The starting design is a 71-residue minibinder against an IrrE N-terminal-like domain-containing protein from Pyramidobacter.

Target sequence: MSAEEDFVFPPPPRYIEPSILKEAAEWQGLDEFDALAKLEERVSLEVETARVPMSPDMWGFTYTNRELRRCRIHLNSRLPRFWQGFALFHEIHHLLHDSRGCYFWSQTNANMNAYEYQADQFAWAVLMREWGEGDGESEEFGK

Starting binder sequence: MEDIFEKYPNSTLEESVEMLAEEVIHAFENGEYEAAKHHLPILRKQVKFAGDRVEGAEEILKEAEEIVEGN

In silico complex, binder last:
């Protein structure tokens, strides 16, 4: 039954933009607590996470109230742990770069706008440390 | 304005439907039309996922759709 979850897990990209790799470096190796603390300082919001079951093609959404300076990042509790972390850093990137609000998503049938694509690349770069090892991802994986 | 963080402290499945609906309606009523239109598809997916597990979820969705889409 659990193997029948309708999640579709993307393969890692063959290429991540150098600017995104540089941005991601300071987030690598942080656990959730430290990542949220870093985020809070950067965006001047009180940030919390919540795990809630969602549709398989929704991995997270973020609710921000700028007047209260509060933000809640919701993560799909049905995701495997690695992918909950992926969704977390995907949402973190939106908060770092989209000051207008709570915007996202991972939708299977939505076109990938530049913000969604960059947020995915950021999450990959943060969580897959082999990207930073000698900067040889394209060559090491180009078999 | 109501403090949604106090109203929905746990973000259960039921609370996620209600929170999304309140966000859609509140954004629309405050003239944040892009935000309302952004969240409405999210609400639809969550309502479909919730099904009968959240009593009244389809009615909640229809109300939000009528407000945002003018039906």
């Amino acid at each position: 039954m659990s193997a029948e979850e309708d999640f579709v897990f993307p393969p890692p990209p063959r290429y991540i933009e150098p600017s995104i790799l540089k941005e991601a470096a300071e987030w690598q190796g942080l656990d959730e607590f430290d990542a949220l603390a870093k985020l809070e300082e950067r965006v001047s919001l009180e940030v919390e996470t919540a795990r809630v079951p969602m549709s398989p093609d929704m991995w997270g959404f973020t609710y921000t109230n700028r007047e209260l300076r509060r933000c809640r990042i919701h993560l799909n509790s049905r995701l495997p742990r690695f992918w909950q972390g992926f969704a977390l850093f995907h949402e973190i990137h939106h908060l770092l770069h989209d000051s207008r609000g709570c915007y996202f998503w991972s939708q299977t049938n939505a076109n990938m706008n530049a913000y969604e694509y960059q947020a995915d690349q950021f999450a990959w770069a943060v969580l897959m440390r082999e990207w930073g090892e000698g900067d040889g991802e394209s060559e090491e994986f180009g078999k | 304005m109501e403090d949604i963080f106090e109203k929905y402290p746990n973000s259960t499945l039921e609370e996620s439907v209600e929170m999304l609906a309140e966000e859609v309606i509140h954004a629309f009523e405050n003239g944040e039309y892009e935000a309302a239109k952004h969240h409405l598809p999210i609400l639809r997916k969550q309502v479909k996922f919730a099904g009968d597990r959240v009593e009244g979820a389809e009615e909640i969705l229809k109300e939000a759709e009528e407000i945002v889409e003018g039906n």

The binder's N-terminal loop and first helix lie against target strands carrying Val52, Phe61, Tyr63, Arg72 and His74. Its second helix meets the target loop running from Pro53 to Met58. All structures and changes in binding described here are computed, not measured. Each step mutates the working design, the best variant so far, and is compared with it. Mutations are carried forward only where stated.

## Step 1: F5M

Binder Phe5, in the N-terminal loop, rests against target Tyr63, Asn65, Arg70, Cys71 and Arg72. F5M is predicted to be neutral. Met5 has no persistent contact, while binder Glu23 gains a hydrogen bond to the backbone of target Thr64, which may offset the lost packing.

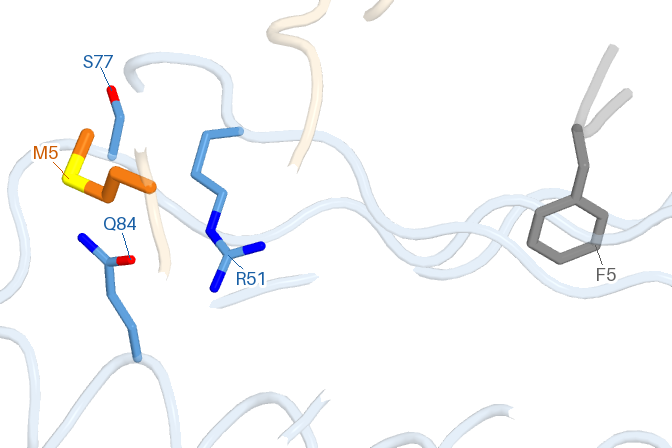
F5M near target Arg51, Ser77 and Gln84, with the old binder overlaid on the new pose, the old side chain gray, the new one orange and target residues blue. In every panel, a dashed line is a polar contact in that particular model; some don't hold up in repeat predictions, and the text doesn't count them.

## Step 2: Y8F

Y8F removes the hydroxyl from binder Tyr8, a loop residue with a backbone hydrogen bond to target Arg72. Predicted affinity is essentially unchanged. Phe8 keeps the bond, which does not require the hydroxyl.

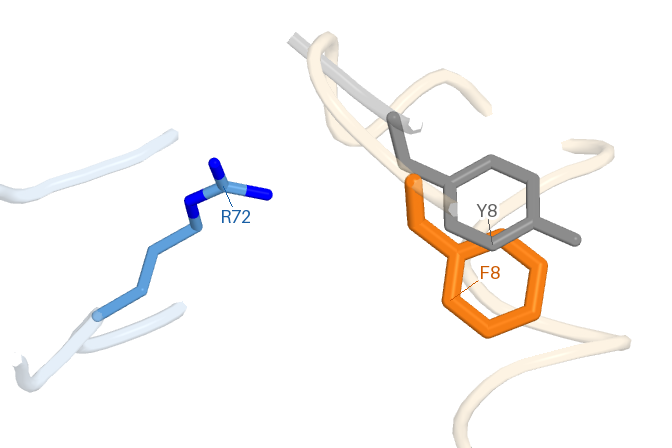
Y8F beside target Arg72.

## Step 3: D3Y

D3Y replaces binder Asp3, a loop residue lying against target Leu68. Predicted affinity is lower. The variant cannot be placed reliably on the target, so contacts offer no explanation.

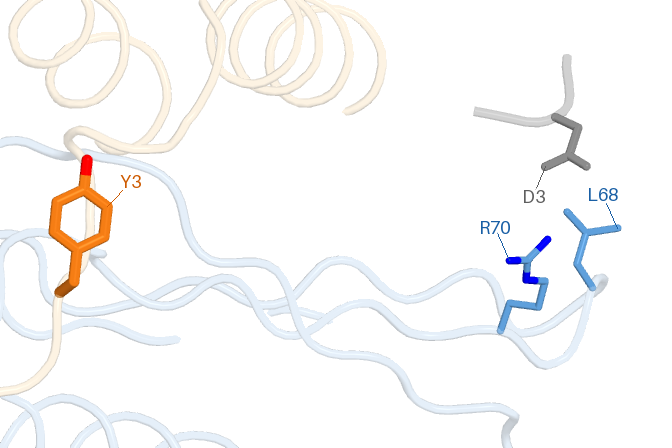
D3Y overlaid on the earlier pose, with target Leu68 and Arg70.

## Step 4: T12M

Binder Thr12, in the loop before the first helix, only grazes target Val52. The predicted effect of T12M is negative. No dependable pose emerges. Threonine often caps the start of a helix, so the cause may lie in the binder's own fold.

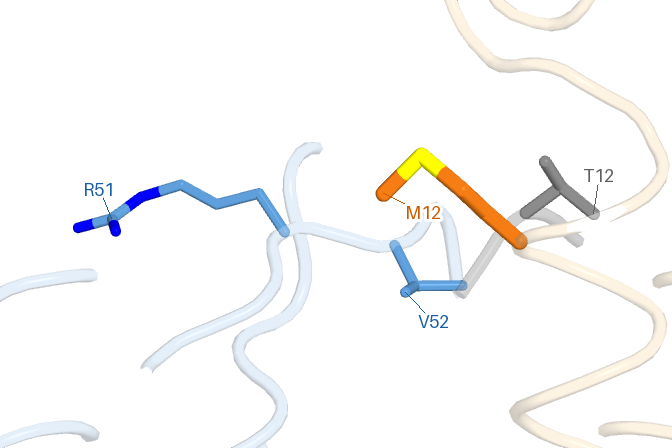
T12M with target Arg51 and Val52.

## Step 5: E23I and A27L

In the binder's first helix, Glu23 contacts target Tyr63, and Ala27 has no lasting target partner. Together, E23I and A27L give a predicted gain and enter the working design.

The binder shifts, with Ile23 against target Tyr63 and Leu27 brushing target Cys102. Binder Met1 and Met19 gain contacts with target Tyr63 and Phe61, respectively, while some others lapse, including the hydrogen bond from binder Ser11 to target His74. A less polar helix face plausibly suits this aromatic patch, but neither mutation can be credited alone.

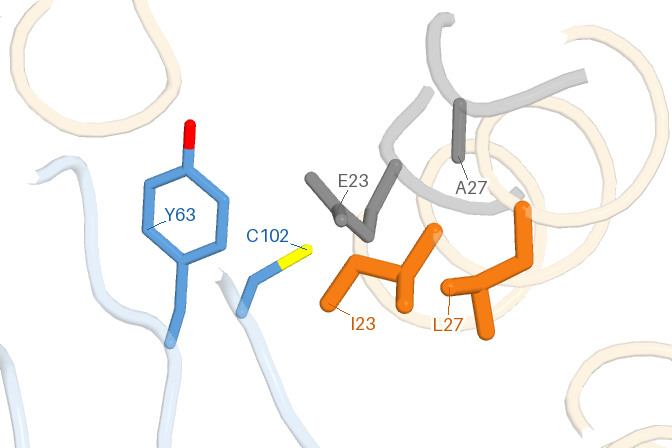
E23I and A27L with target Tyr63 and Cys102.

## Step 6: M19H

Met19, on the same binder helix, lies against target Phe61 and His74. M19H produces a large predicted loss. The complex is not modelled with confidence; a rigid, polar imidazole may be a poor substitute for a flexible, nonpolar chain against these rings.

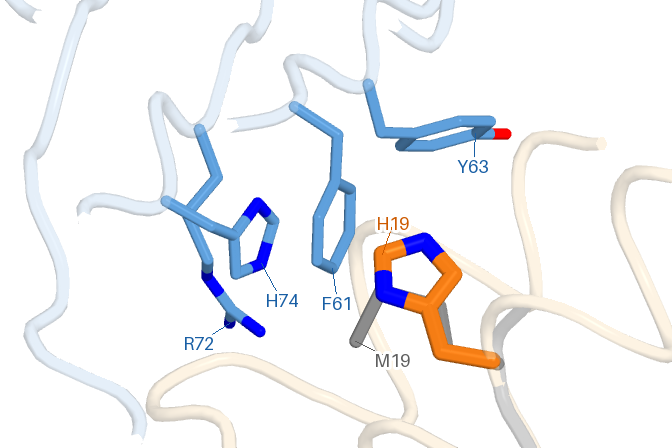
M19H overlaid on the earlier pose, with target Phe61, Tyr63, Arg72 and His74.

## Step 7: I23Y

I23Y introduces an aromatic ring where binder Ile23 meets target Tyr63. It is expected to reduce affinity. Tyr23 retains that contact and adds a hydrogen bond to the backbone of target Thr64, so the contacts alone do not account for the loss.

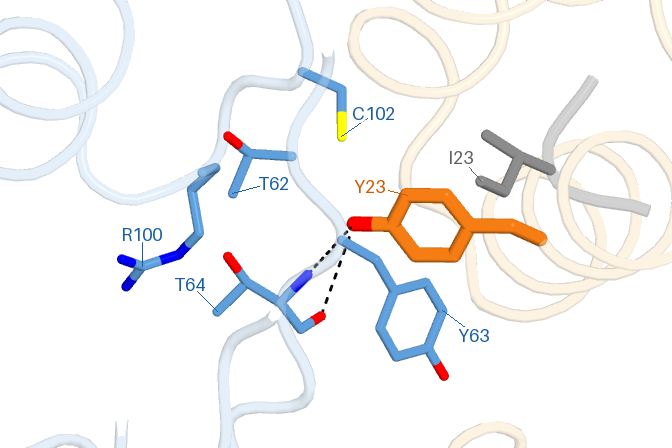
I23Y with target Thr62, Tyr63, Thr64, Arg100 and Cys102.

## Step 8: P9Y

Binder Pro9, in the N-terminal loop, makes only glancing contact with target Arg72. P9Y is predicted to be strongly deleterious. No reliable pose is found. Proline's restricted backbone may help shape the loop beside the target strand.

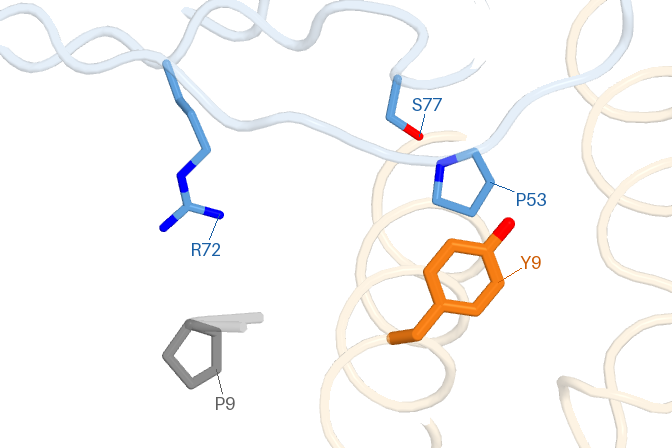
P9Y overlaid on the earlier pose, with target Pro53, Arg72 and Ser77.

## Step 9: Q46V

Gln46, in the binder's second helix, hydrogen-bonds to the backbone of target Pro53 and Ser55 and rests against Met54 and Met58. With Q46V, predicted affinity is much lower. The binder's placement becomes uncertain. Valine's short, nonpolar side chain cannot make those bonds, which is a likely cause.

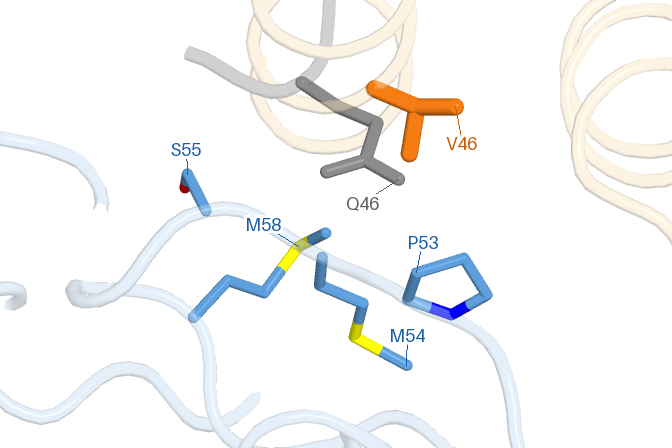
Q46V with target Pro53, Met54, Ser55 and Met58.

## Step 10: H26W

H26W enlarges binder His26, a first-helix residue with no consistent target contact at this stage. The predicted effect is neutral. Trp26 also finds no stable partner, so its extra surface apparently goes unused.

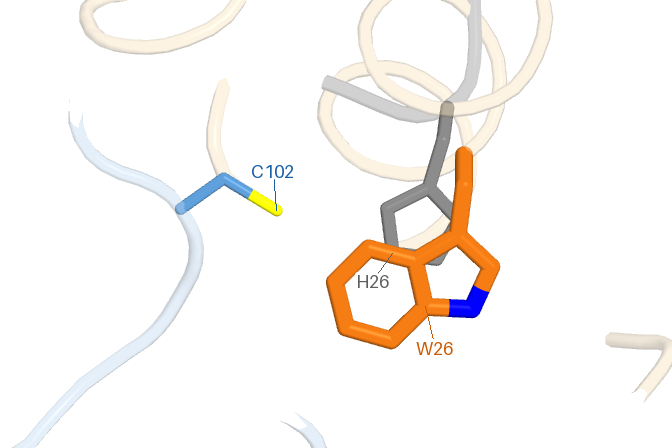
H26W near target Cys102.

## Step 11: P9W and K45Y

P9W replaces the binder proline that skims target Arg72, and K45Y replaces a second-helix lysine lying against target Asp57. The pair is expected to reduce affinity sharply. The model settles on no convincing arrangement. Lost loop rigidity, as suggested for P9Y, or lost positive charge beside the aspartate could contribute, but the effects are not separated.

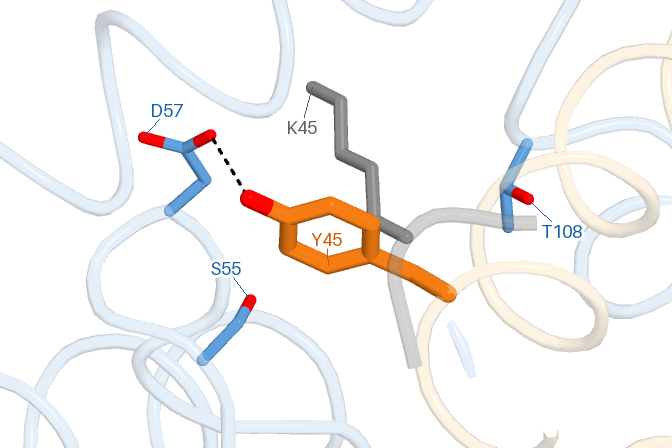
K45Y with target Ser55, Asp57 and Thr108.

## Step 12: S11W

Binder Ser11, in the loop, lightly contacts target Ala50, Arg51, Val52, Arg72 and His74. S11W brings a large predicted loss. Trp11 nevertheless packs against target Ala50, Val52, Phe61, Arg72 and His74. Accommodating the bulky indole may strain the loop more than the added contact repays.

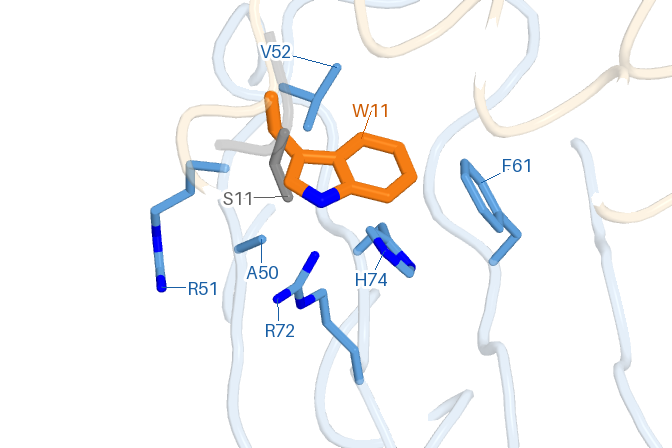
S11W with target Ala50, Arg51, Val52, Phe61, Arg72 and His74.

## Step 13: L20I

L20I moves the side-chain branch of binder Leu20, which sits on target Phe61 in the first helix's contact patch. Predicted affinity is much higher, and the mutation joins the working design.

Ile20 still meets Phe61, but the pose changes. Binder Asp3 now packs against target Tyr63 and hydrogen-bonds to it and to Asn65, while binder Met1, Met19 and Phe49 lose contact with target Tyr63, Phe61 and Pro53, respectively. Isoleucine's shape may help by reseating the binder.

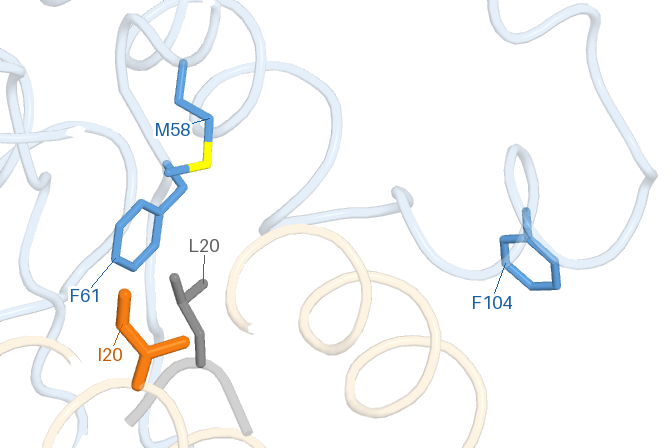
L20I with target Met58, Phe61 and Phe104.

## Step 14: I4D and S16F

Binder Ile4, in the loop, contacts target Tyr63 and Arg72, while binder Ser16, in the first helix, just reaches target Val52. The predicted effect of I4D with S16F is strongly negative.

Asp4 hydrogen-bonds to target Tyr63 but leaves Arg72, and Phe16 contacts target Val52, Met54, Met58, Phe61 and His74. The binder moves, and its Asp3 loses both hydrogen bonds. That displacement may underlie the loss, and either mutation could cause it.

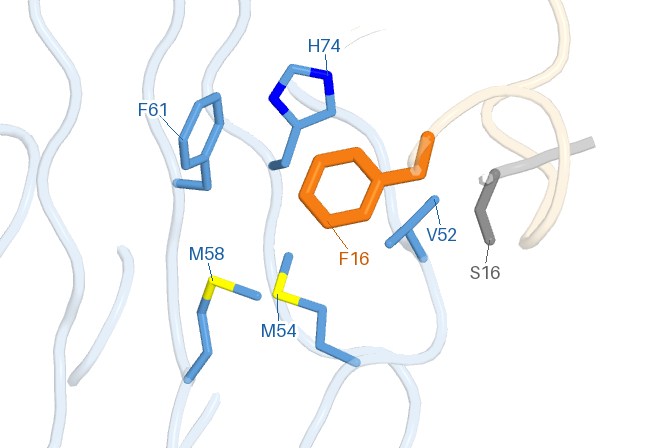
S16F with target Val52, Met54, Met58, Phe61 and His74.

## Step 15: I23V and E32H

I23V shortens binder Ile23, which lies on target Tyr63, and E32H replaces a binder loop glutamate in marginal contact with target Arg66. Predicted affinity falls steeply.

Val23 touches target Tyr63 and Phe104, His32 has no regular partner, and the shifted pose again lacks binder Asp3's hydrogen bonds. Altered packing, the loss of an acid near Arg66, or both may be responsible.

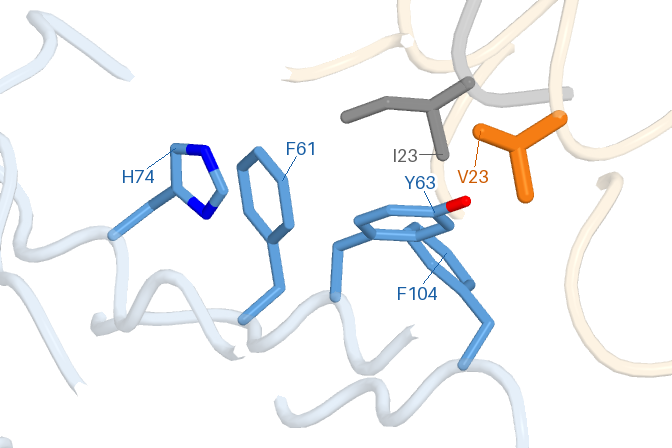
I23V with target Phe61, Tyr63, His74 and Phe104.

## Step 16: H39Y

His39, in the binder's second helix, contacts target Phe61 and hydrogen-bonds to the backbone of Thr62. H39Y is predicted to be highly deleterious. Tyr39 keeps both interactions and reaches target Cys102, but binder Asp3 disengages from target Tyr63 and Asn65. The longer side chain may disturb the fit at a distance.

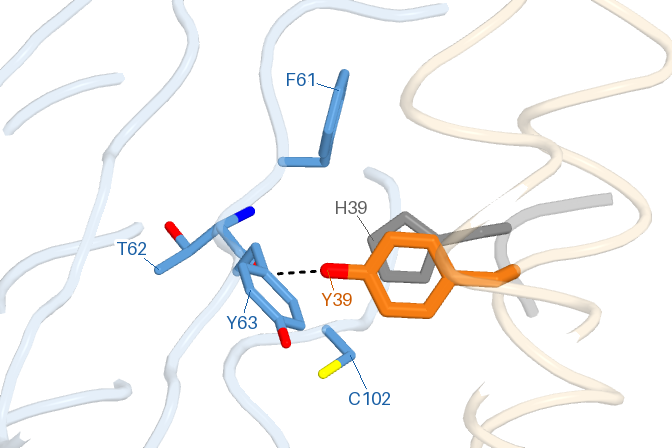
H39Y with target Phe61, Thr62, Tyr63 and Cys102.

## Step 17: S11P

Binder Ser11 now rests against target Val52. S11P is expected to enhance affinity and is retained. Pro11 keeps the same contact, suggesting that the benefit comes from stiffening the loop without tryptophan's bulk.

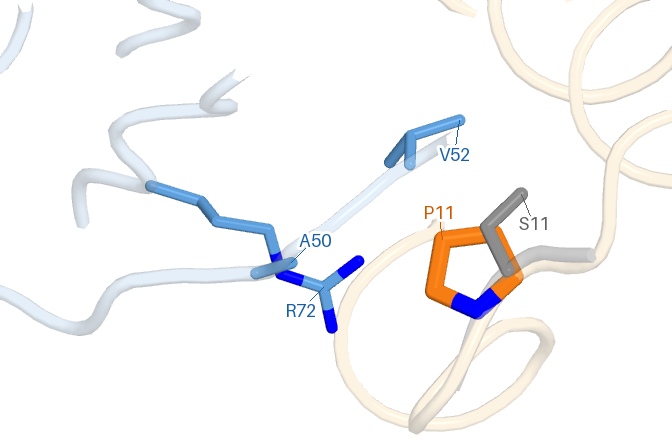
S11P with target Ala50, Val52 and Arg72.

## The final design and the target's preferences

The best design overall carries S11P, L20I, E23I and A27L. Its interface is modelled with confidence, and its predicted affinity is much higher than that of the starting design.

Final binder sequence: MEDIFEKYPNPTLEESVEMIAEIVIHLFENGEYEAAKHHLPILRKQVKFAGDRVEGAEEILKEAEEIVEGN

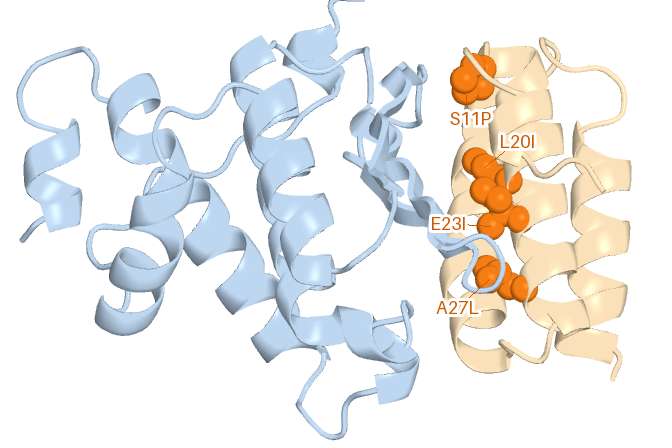
The final complex, with the target pale blue, the binder pale orange and side chains that differ from the start as orange spheres.

The predictions favor a first helix that presents medium-sized nonpolar side chains to the target strands: binder Met19 on target His74, Ile20 on target Phe61, and Ile23 and Leu27 on target Tyr63. Shape matters as well as hydrophobicity, since isoleucine far outperforms leucine at position 20.

On the second helix, they favor polar groups that reach the target backbone, with binder His39 bonding to Thr62 and binder Gln46 to Pro53 and Ser55. Binder Ile42 and Phe49 add packing along the target loop. Binder Lys45 and Glu32 face opposite charges on target Asp57 and Arg66, although neither is tested alone.

In the binder's N-terminal loop, the predictions favor prolines at positions 9 and 11, and a pose in which Asp3 hydrogen-bonds to target Tyr63 and Asn65. Binder positions 5, 8 and 26 tolerate the mutations tried, at least in earlier poses.

The predictions argue against histidine at binder position 19, methionine at 12, valine at 46, and the large aromatics tried at 3, 9, 11, 23 and 39. Even where such rings add contacts, predicted affinity is lower.